The binder covers a surface of the PTS sugar transporter subunit IIA from Propionibacteriaceae where a helix lies beside several loops. The helix presents leucines, alanines and a valine bordered by basic side chains, and the loops add a methionine, isoleucines and a polar, partly acidic rim. The binder is a helical minibinder of 87 residues that meets this surface mainly with helices 1 and 4.

Target sequence: MSVNQATMVHQEILDPSLVRLNIDPPRDFSSLLDLLAEMLDDAGRLVDRAVYRSDIYARETEGSTYMGQGIGIPHAKSSGVRAASVCVLRLARPMTYQSHGESGPVDKVFAIAVPADAGTQHLRILAKIARMLVDEAFMAEFEASESADHLVELIANRL

Starting binder, the first working design: MKNFRLLLRFLLVFLGYTGDVNEYVDKQEENFEKRAEEAFEEFKKGTKKKVKKKAKKEGFVEEYKEIGDEFLELFREILEKLLKKRR

Predicted starting complex, target first:
Amino acid sequence: MSVNQATMVHQEILDPSLVRLNIDPPRDFSSLLDLLAEMLDDAGRLVDRAVYRSDIYARETEGSTYMGQGIGIPHAKSSGVRAASVCVLRLARPMTYQSHGESGPVDKVFAIAVPADAGTQHLRILAKIARMLVDEAFMAEFEASESADHLVELIANRL
Amino acid sequence: MKNFRLLLRFLLVFLGYTGDVNEYVDKQEENFEKRAEEAFEEFKKGTKKKVKKKAKKEGFVEEYKEIGDEFLELFREILEKLLKKRR
């Protein structure tokens, strides 16, 4: 096993560099995707930022990622992604989330990025996120958290 | 019912549903409010068929079944809580 392979096994799907709390909402959906690409790239999670950015935008043509309840789940499988990653954003105010002809307020974003050869990994992560978000105790802790480290501790072991 | 509607949207994303999402969610919510247990059995059978169809199209049959079963368990848990609150 190469050093890179061993590192990938220990690398968390979520770490504090992929969390933003109480930030001003992106201006629009395109700006949200730009922010996600920047976060993932800065954290070393992308092989090709432009490919990822194109793929996550293209995924929106397949169906809405607006979930209601202030939640958006932009996600993609992309050859631009190095390793499975989740970004967590809690916005200081809702943004207008525009996805596949649907528009609504979002102040919580759970973005999923997986490599092109990840099989169903993104769907497994999606189901884990769904379980967390329908758990009232989890949501109370999520809304009360004041630090990225706390959110990672709360979320990462449930992924 | 917020959690029920939220979970339905997650399920539709998992299934790759391309129809009218609001119409689907509204109809299922109405069915569960009127016929709780009977609606769940119909929903479960229909969802398993959709999962099987999606799995045949995409491959990864066992993984799709496992994830589908996880969603169905979540729905069962939510329904049980709703029925207890109503009684």
């Amino acid at each position: 096993m190469s050093v890179n392979q061993a590192t990938m096994v220990h690398q968390e799907i979520l770490d504090p560099s992929l969390v933003r709390l109480n930030i001003d909402p992106p201006r629009d959906f395109s700006s949200l995707l730009d922010l996600l690409a920047e976060m993932l790239d800065d954290a070393g999670r992308l092989v090709d930022r432009a490919v990822y950015r194109s793929d996550i935008y293209a995924r929106e043509t397949e169906g809405s990622t607006y979930m209601g309840q202030g939640i958006g789940i932009p996600h993609a499988k992309s050859s631009g992604v190095r390793a499975a990653s989740v970004c967590v954003l809690r916005l200081a105010r809702p943004m207008t989330y525009q996805s596949h002809g649907e528009s609504g307020p979002v102040d919580k974003v759970f973005a999923i990025a997986v490599p092109a050869d990840a099989g169903t990994q993104h769907l497994r992560i999606l189901a884990k996120i769904a379980r967390m978000l329908v758990d009232e105790a989890f949501m109370a802790e999520f809304e009360a958290s004041e630090s990225a480290d706390h959110l990672v501790e709360l979320i990462a072991n449930r992924l | 019912m917020k959690n029920f509607r939220l979970l339905l949207r997650f399920l539709l994303v998992f299934l790759g549903y391309t129809g009218d999402v609001n119409e689907y969610v509204d109809k299922q919510e109405e069915n569960f409010e009127k016929r709780a247990e009977e609606a769940f059995e119909e929903f479960k059978k229909g969802t398993k068929k959709k999962v099987k169809k999606k799995a045949k199209k995409e491959g990864f049959v066992e993984e799709y079944k496992e994830i589908g079963d996880e969603f169905l368990e979540l729905f069962r848990e939510i329904l049980e809580k709703l029925l207890k609150k109503r009684r």

Every structure and binding outcome here is computed, not measured.

Once L6I/L7A/E58M is introduced, the binder is predicted to be neither tighter nor weaker. On helix 1, L6 lies against target M67, Q69, I71 and L133, whereas I6 keeps only Q69. Binder position 7 stays marginal, and position 58 on helix 3 stays off the interface. New contacts from binder L74 to target A130 and V134 may offset the loss. The working design is unchanged.

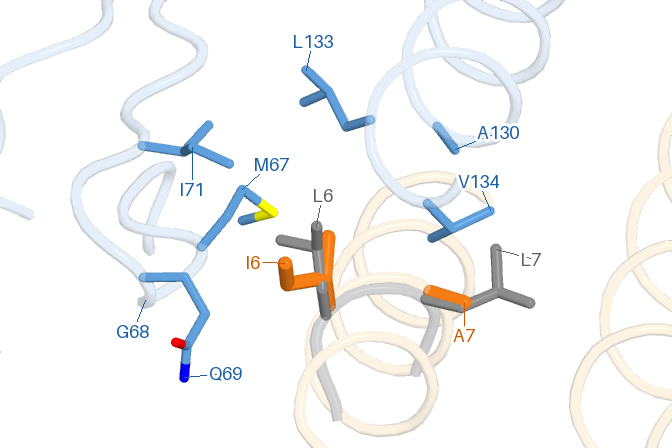
L6I/L7A near target M67, Q69, I71 and L133, with old side chains gray, new ones orange and target residues blue. These views use one predicted model apiece and draw its polar contacts as dashes; the description keeps to bonds found in a majority of the models.

Logged L7H/F60Y/I67M. Predicted affinity for the target: much worse. Binder H7 remains peripheral, and loop residue Y60 rests on target G119 and T120 as F60 does. On helix 4, M67 keeps target L123 and R124 and also reaches T120, where binder E63 trades packing for a hydrogen bond. These modest shifts do not explain so large a drop. The variant is discarded.

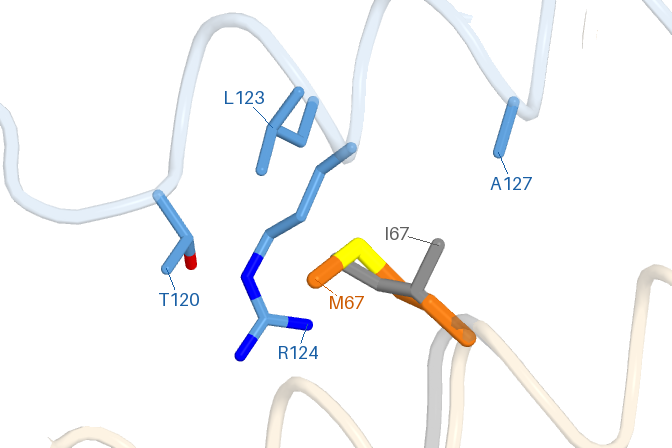
I67M beside target T120, L123, R124 and A127.

If the binder is given F10D/N22Y/F60S/I67A, it is expected to bind the target far worse. No reliable bound arrangement emerges. In the working design, F10 on helix 1 sits among target M67, I73, L126, I129, A130 and L133. Burying aspartate there is probably costly, and S60 and A67 remove further nonpolar surface, though the effects cannot be separated. None is kept.

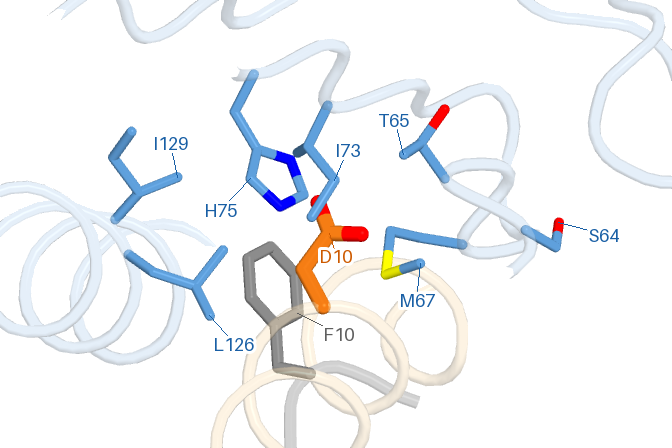
F10D laid onto the working design's pose, near target M67, I73, L126 and I129.

Once F10M/F60H/L74A is made, the modelled interaction with the target is undermined. Binder M10 reaches the same residues as F10, and A74 on helix 4 still meets target R131, but H60 gives up target G119. Binder L6 also loses target Q69, and V13 loses target I73. Looser packing may outweigh the new contacts of binder E70 and F71, and the starting design stays.

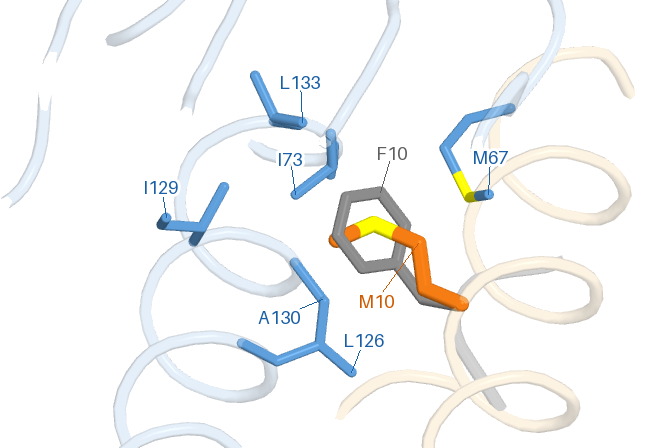
F10M among target M67, I73, L126, I129, A130 and L133.

L7R/R9A/F10W/F14L is predicted to be strongly unfavorable, and the binder cannot be placed with confidence. In the working design, R9 hydrogen-bonds to the backbone of target Y66, lies along M67 and forms a salt bridge with E102, while binder F14 covers target L123. Alanine cannot supply those polar links, and tryptophan may crowd the hydrophobic patch. All four mutations are dropped.

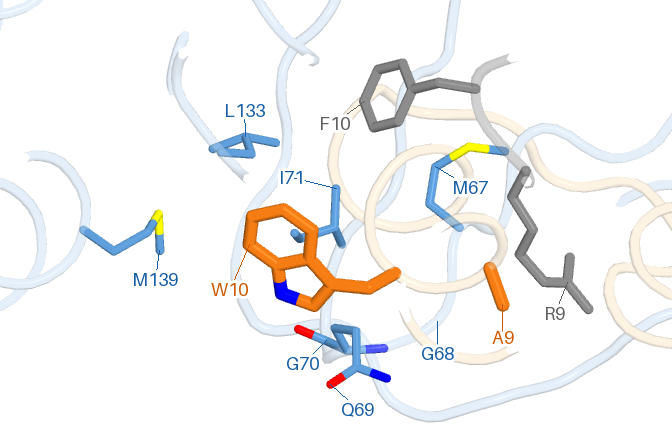
F10W/R9A overlaid on the working design's pose, with target M67, Q69, I71 and L133.

The F10T/V13A/G46E/L74I variant is predicted to bind more strongly. Binder T10 retains only target M67 and A130. A13 gives up the valine's packing on target M67, I73 and L126, and its backbone hydrogen-bonds to target R59. Binder loop residue T18 now settles on target E62 and H100, and binder F71 gains target A130. The smaller side chains may together let the end of helix 1 approach the rim, although no mutation is isolated. Binder I74 keeps target R131, and E46 on helix 3 makes no lasting contact. This becomes the working design.

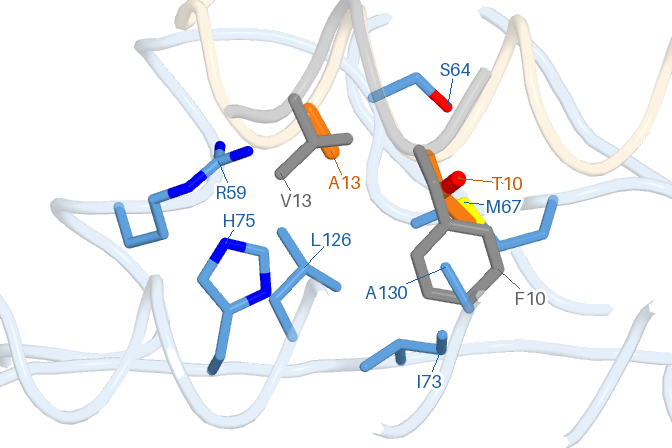
F10T/V13A with target R59, M67, I73, L126 and A130.

Once L6I/L7A/R35K is introduced, the design becomes a tighter binder in the prediction. Binder L6 by now touches only target Q69 and L133, and I6 keeps both. A7 grazes target V134, and K35 on helix 2 is off the interface. Binder I74 gains target A130, while E63 loses target R124. The contacts do not clearly explain the gain. L6I/L7A also appears in the earlier neutral variant, so either the new background or the accompanying mutation may matter. All three are carried forward.

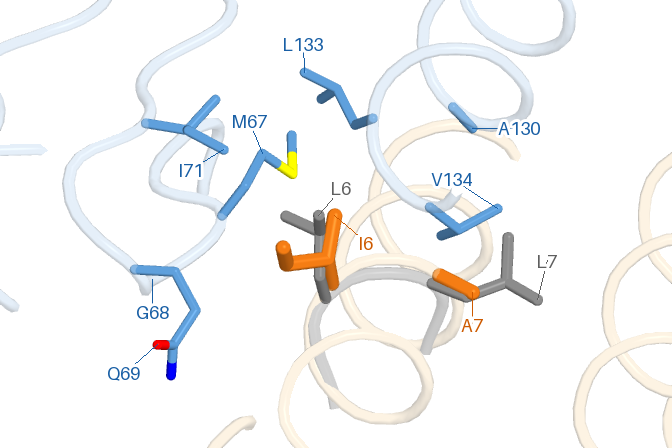
L6I/L7A beside target Q69, A130, L133 and V134.

Logged R9D/N22V/E70R. Computed affinity: sharply worsened, with no dependable pose. In the working design, R9 pairs with target E102 and E70 pairs with target R131, while N22 on helix 2 only brushes target E102. Both charge reversals would put like charges together, a plausible cause of the loss. The working design stands.

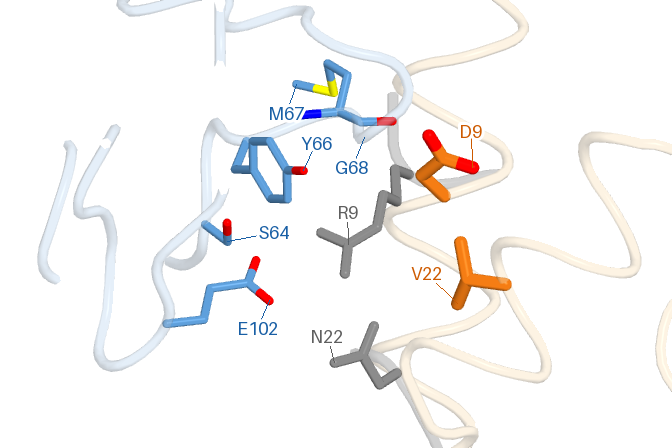
R9D/N22V placed on the working design's pose, near target Y66, M67 and E102.

Given K2H/V21P/I74P, the binder is expected to bind worse. H2 retains little of the lysine's contact with target Q69, and P21 on helix 2 remains peripheral. Binder P74 keeps target R131 and exchanges A130 for V134. Proline lacks a backbone amide hydrogen and may disturb helix 4. A new hydrogen bond from binder R9 to target S64 does not rescue the variant, which is set aside.

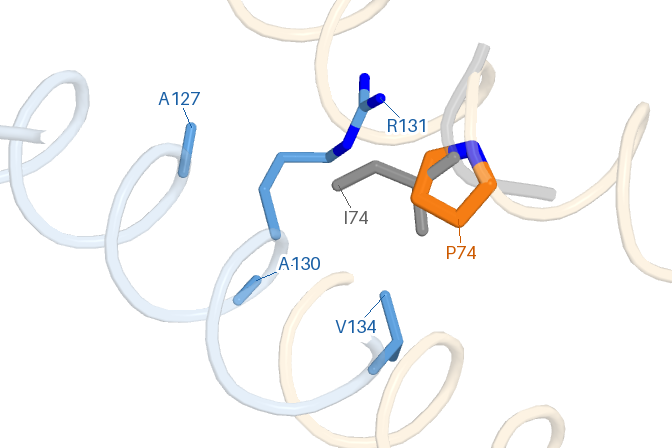
I74P facing target A127, A130, R131 and V134.

Once N3F/T10S/N22R/K81R is made, the predicted interaction is about the same as in the working design. On helix 1, F3 loses the asparagine's hydrogen bond to the backbone of target V134 but lies against V134 and E136. Binder R81 on helix 4 now bonds to that backbone instead. S10 only skims the hydrophobic patch, and R22 has no stable partner. Gains and losses may cancel, and nothing is adopted.

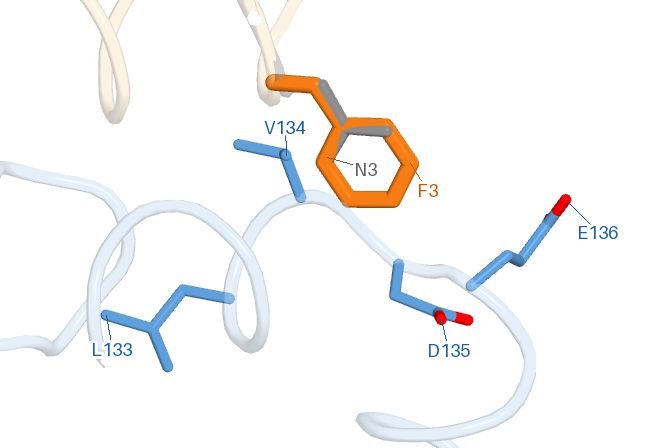
N3F near target L133, V134, D135 and E136.

A7L/F14V/G16N/T18Y is computed to be highly unfavorable. None of the new side chains holds a contact with the target. Binder V14 no longer reaches target L123, and Y18 loses the threonine's seat on target E62 and H100. The end of helix 1 and its loop appear to disengage, and the variant is rejected.

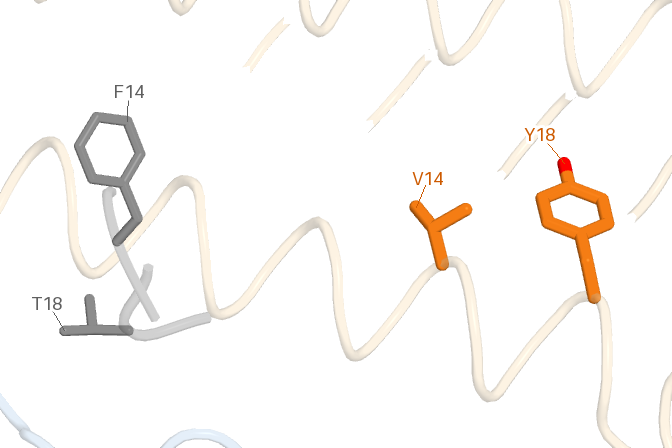
T18Y/F14V with the old binder laid onto the new pose and no target residue close enough to draw.

The N3K/I67W/F71M variant is predicted to bind far less strongly. Binder K3 exchanges the hydrogen bond to target V134 for a salt bridge with E136, and M71 on helix 4 keeps target A127 and A130. W67 holds target R124 but loses L123, suggesting that the bulky ring fits poorly against the target helix. The working design is retained.

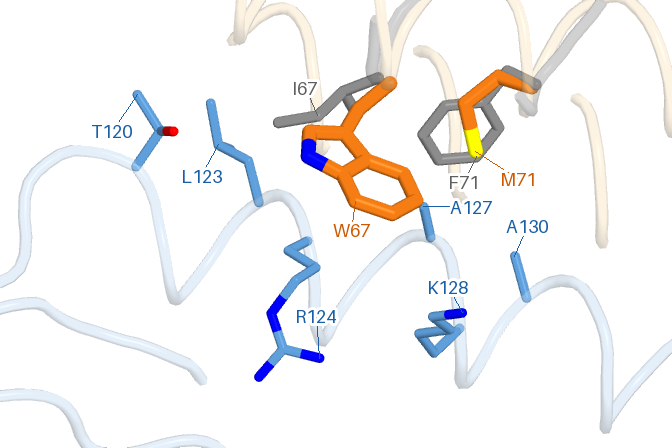
I67W/F71M against target L123, R124, A127 and A130.

Once A13L/I67V/E73Q is introduced, the modelled binding becomes weaker. Binder L13 gains packing on target T65, M67, H75 and L126 but loses the backbone hydrogen bond to R59. Binder T18 also leaves target E62 and H100, so leucine may prop this end away from the rim. V67 keeps the isoleucine's partners, and Q73 on helix 4 stays marginal. The mutations are not kept.

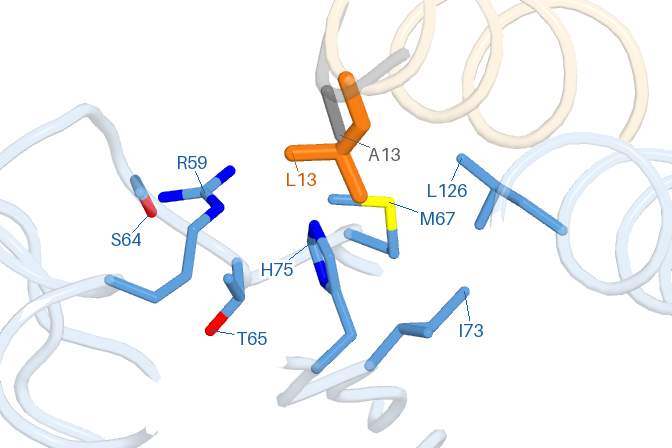
A13L among target R59, T65, M67, H75 and L126.

Logged A13L/T18I/I67M. Predicted affinity: greatly worsened. Binder L13 again replaces the bond to target R59 with nonpolar packing, and I18 loses the rim. M67 again spreads onto target T120 as binder E63 stops packing there. Both variants containing I67M fare very poorly, which casts suspicion on it without isolating it. The working design stays.

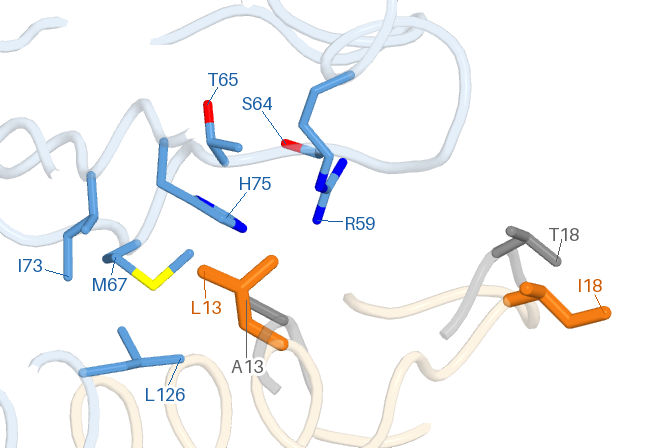
A13L/T18I with target R59, M67, H75 and L126.

If the binder is given A7N/Y64L/K81F, it is expected to bind far worse, and no trustworthy pose is found. Of these binder positions, only Y64 on helix 4 has substantial contacts in the working design, with target T120 and L123. Losing its ring is therefore a likely contributor. The variant is dropped.

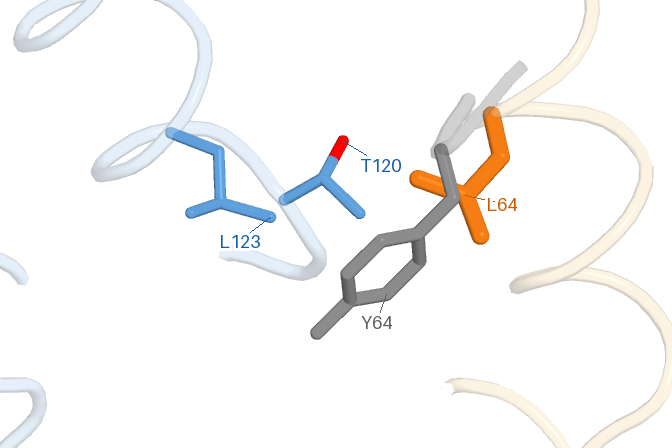
Y64L beside target T120 and L123.

The best design overall carries L6I/L7A/T10 in place of F10 along with V13A/R35K/G46E/L74I. It is predicted to bind better than the start, with a confidently modelled interface.

Final sequence: MKNFRIALRTLLAFLGYTGDVNEYVDKQEENFEKKAEEAFEEFKKETKKKVKKKAKKEGFVEEYKEIGDEFLEIFREILEKLLKKRR

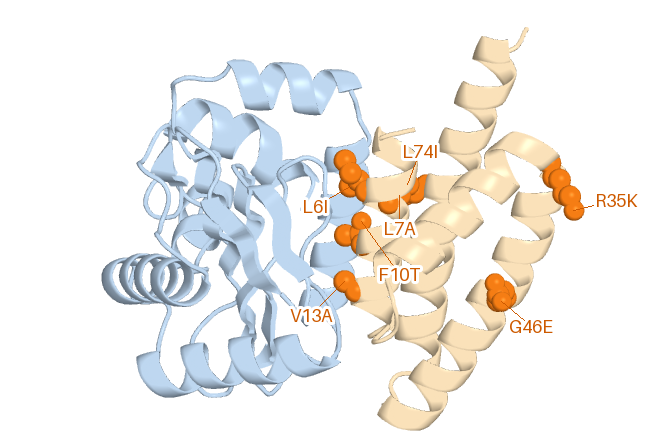
The final complex, with the target pale blue, the binder pale orange and side chains that differ from the start as orange spheres.

The predictions favor a binder that covers the target helix with nonpolar side chains while staying close to the polar rim. Binder F14, F60, Y64 and I67 cover the stretch from target G119 to R124, with aromatic rings at the first three positions and isoleucine at the fourth. Every variant altering one of them loses ground, though always alongside other mutations. Binder I6, F71 and I74 extend this cover toward target A127, A130 and L133. Charges are best kept complementary, with binder R9 facing target E102 and binder E70 and E77 facing target R131.

Small side chains at binder positions 10 and 13, threonine and alanine, are favored together, accompanying a backbone bond to target R59 and the seating of binder T18 on target E62 and H100. More hydrophobic contact there does not necessarily improve predicted binding. The predictions argue against leucine at binder position 13, bulky replacements at 18 or 67, a buried charge at 10, reversed charges at 9 and 70, and proline within helix 4.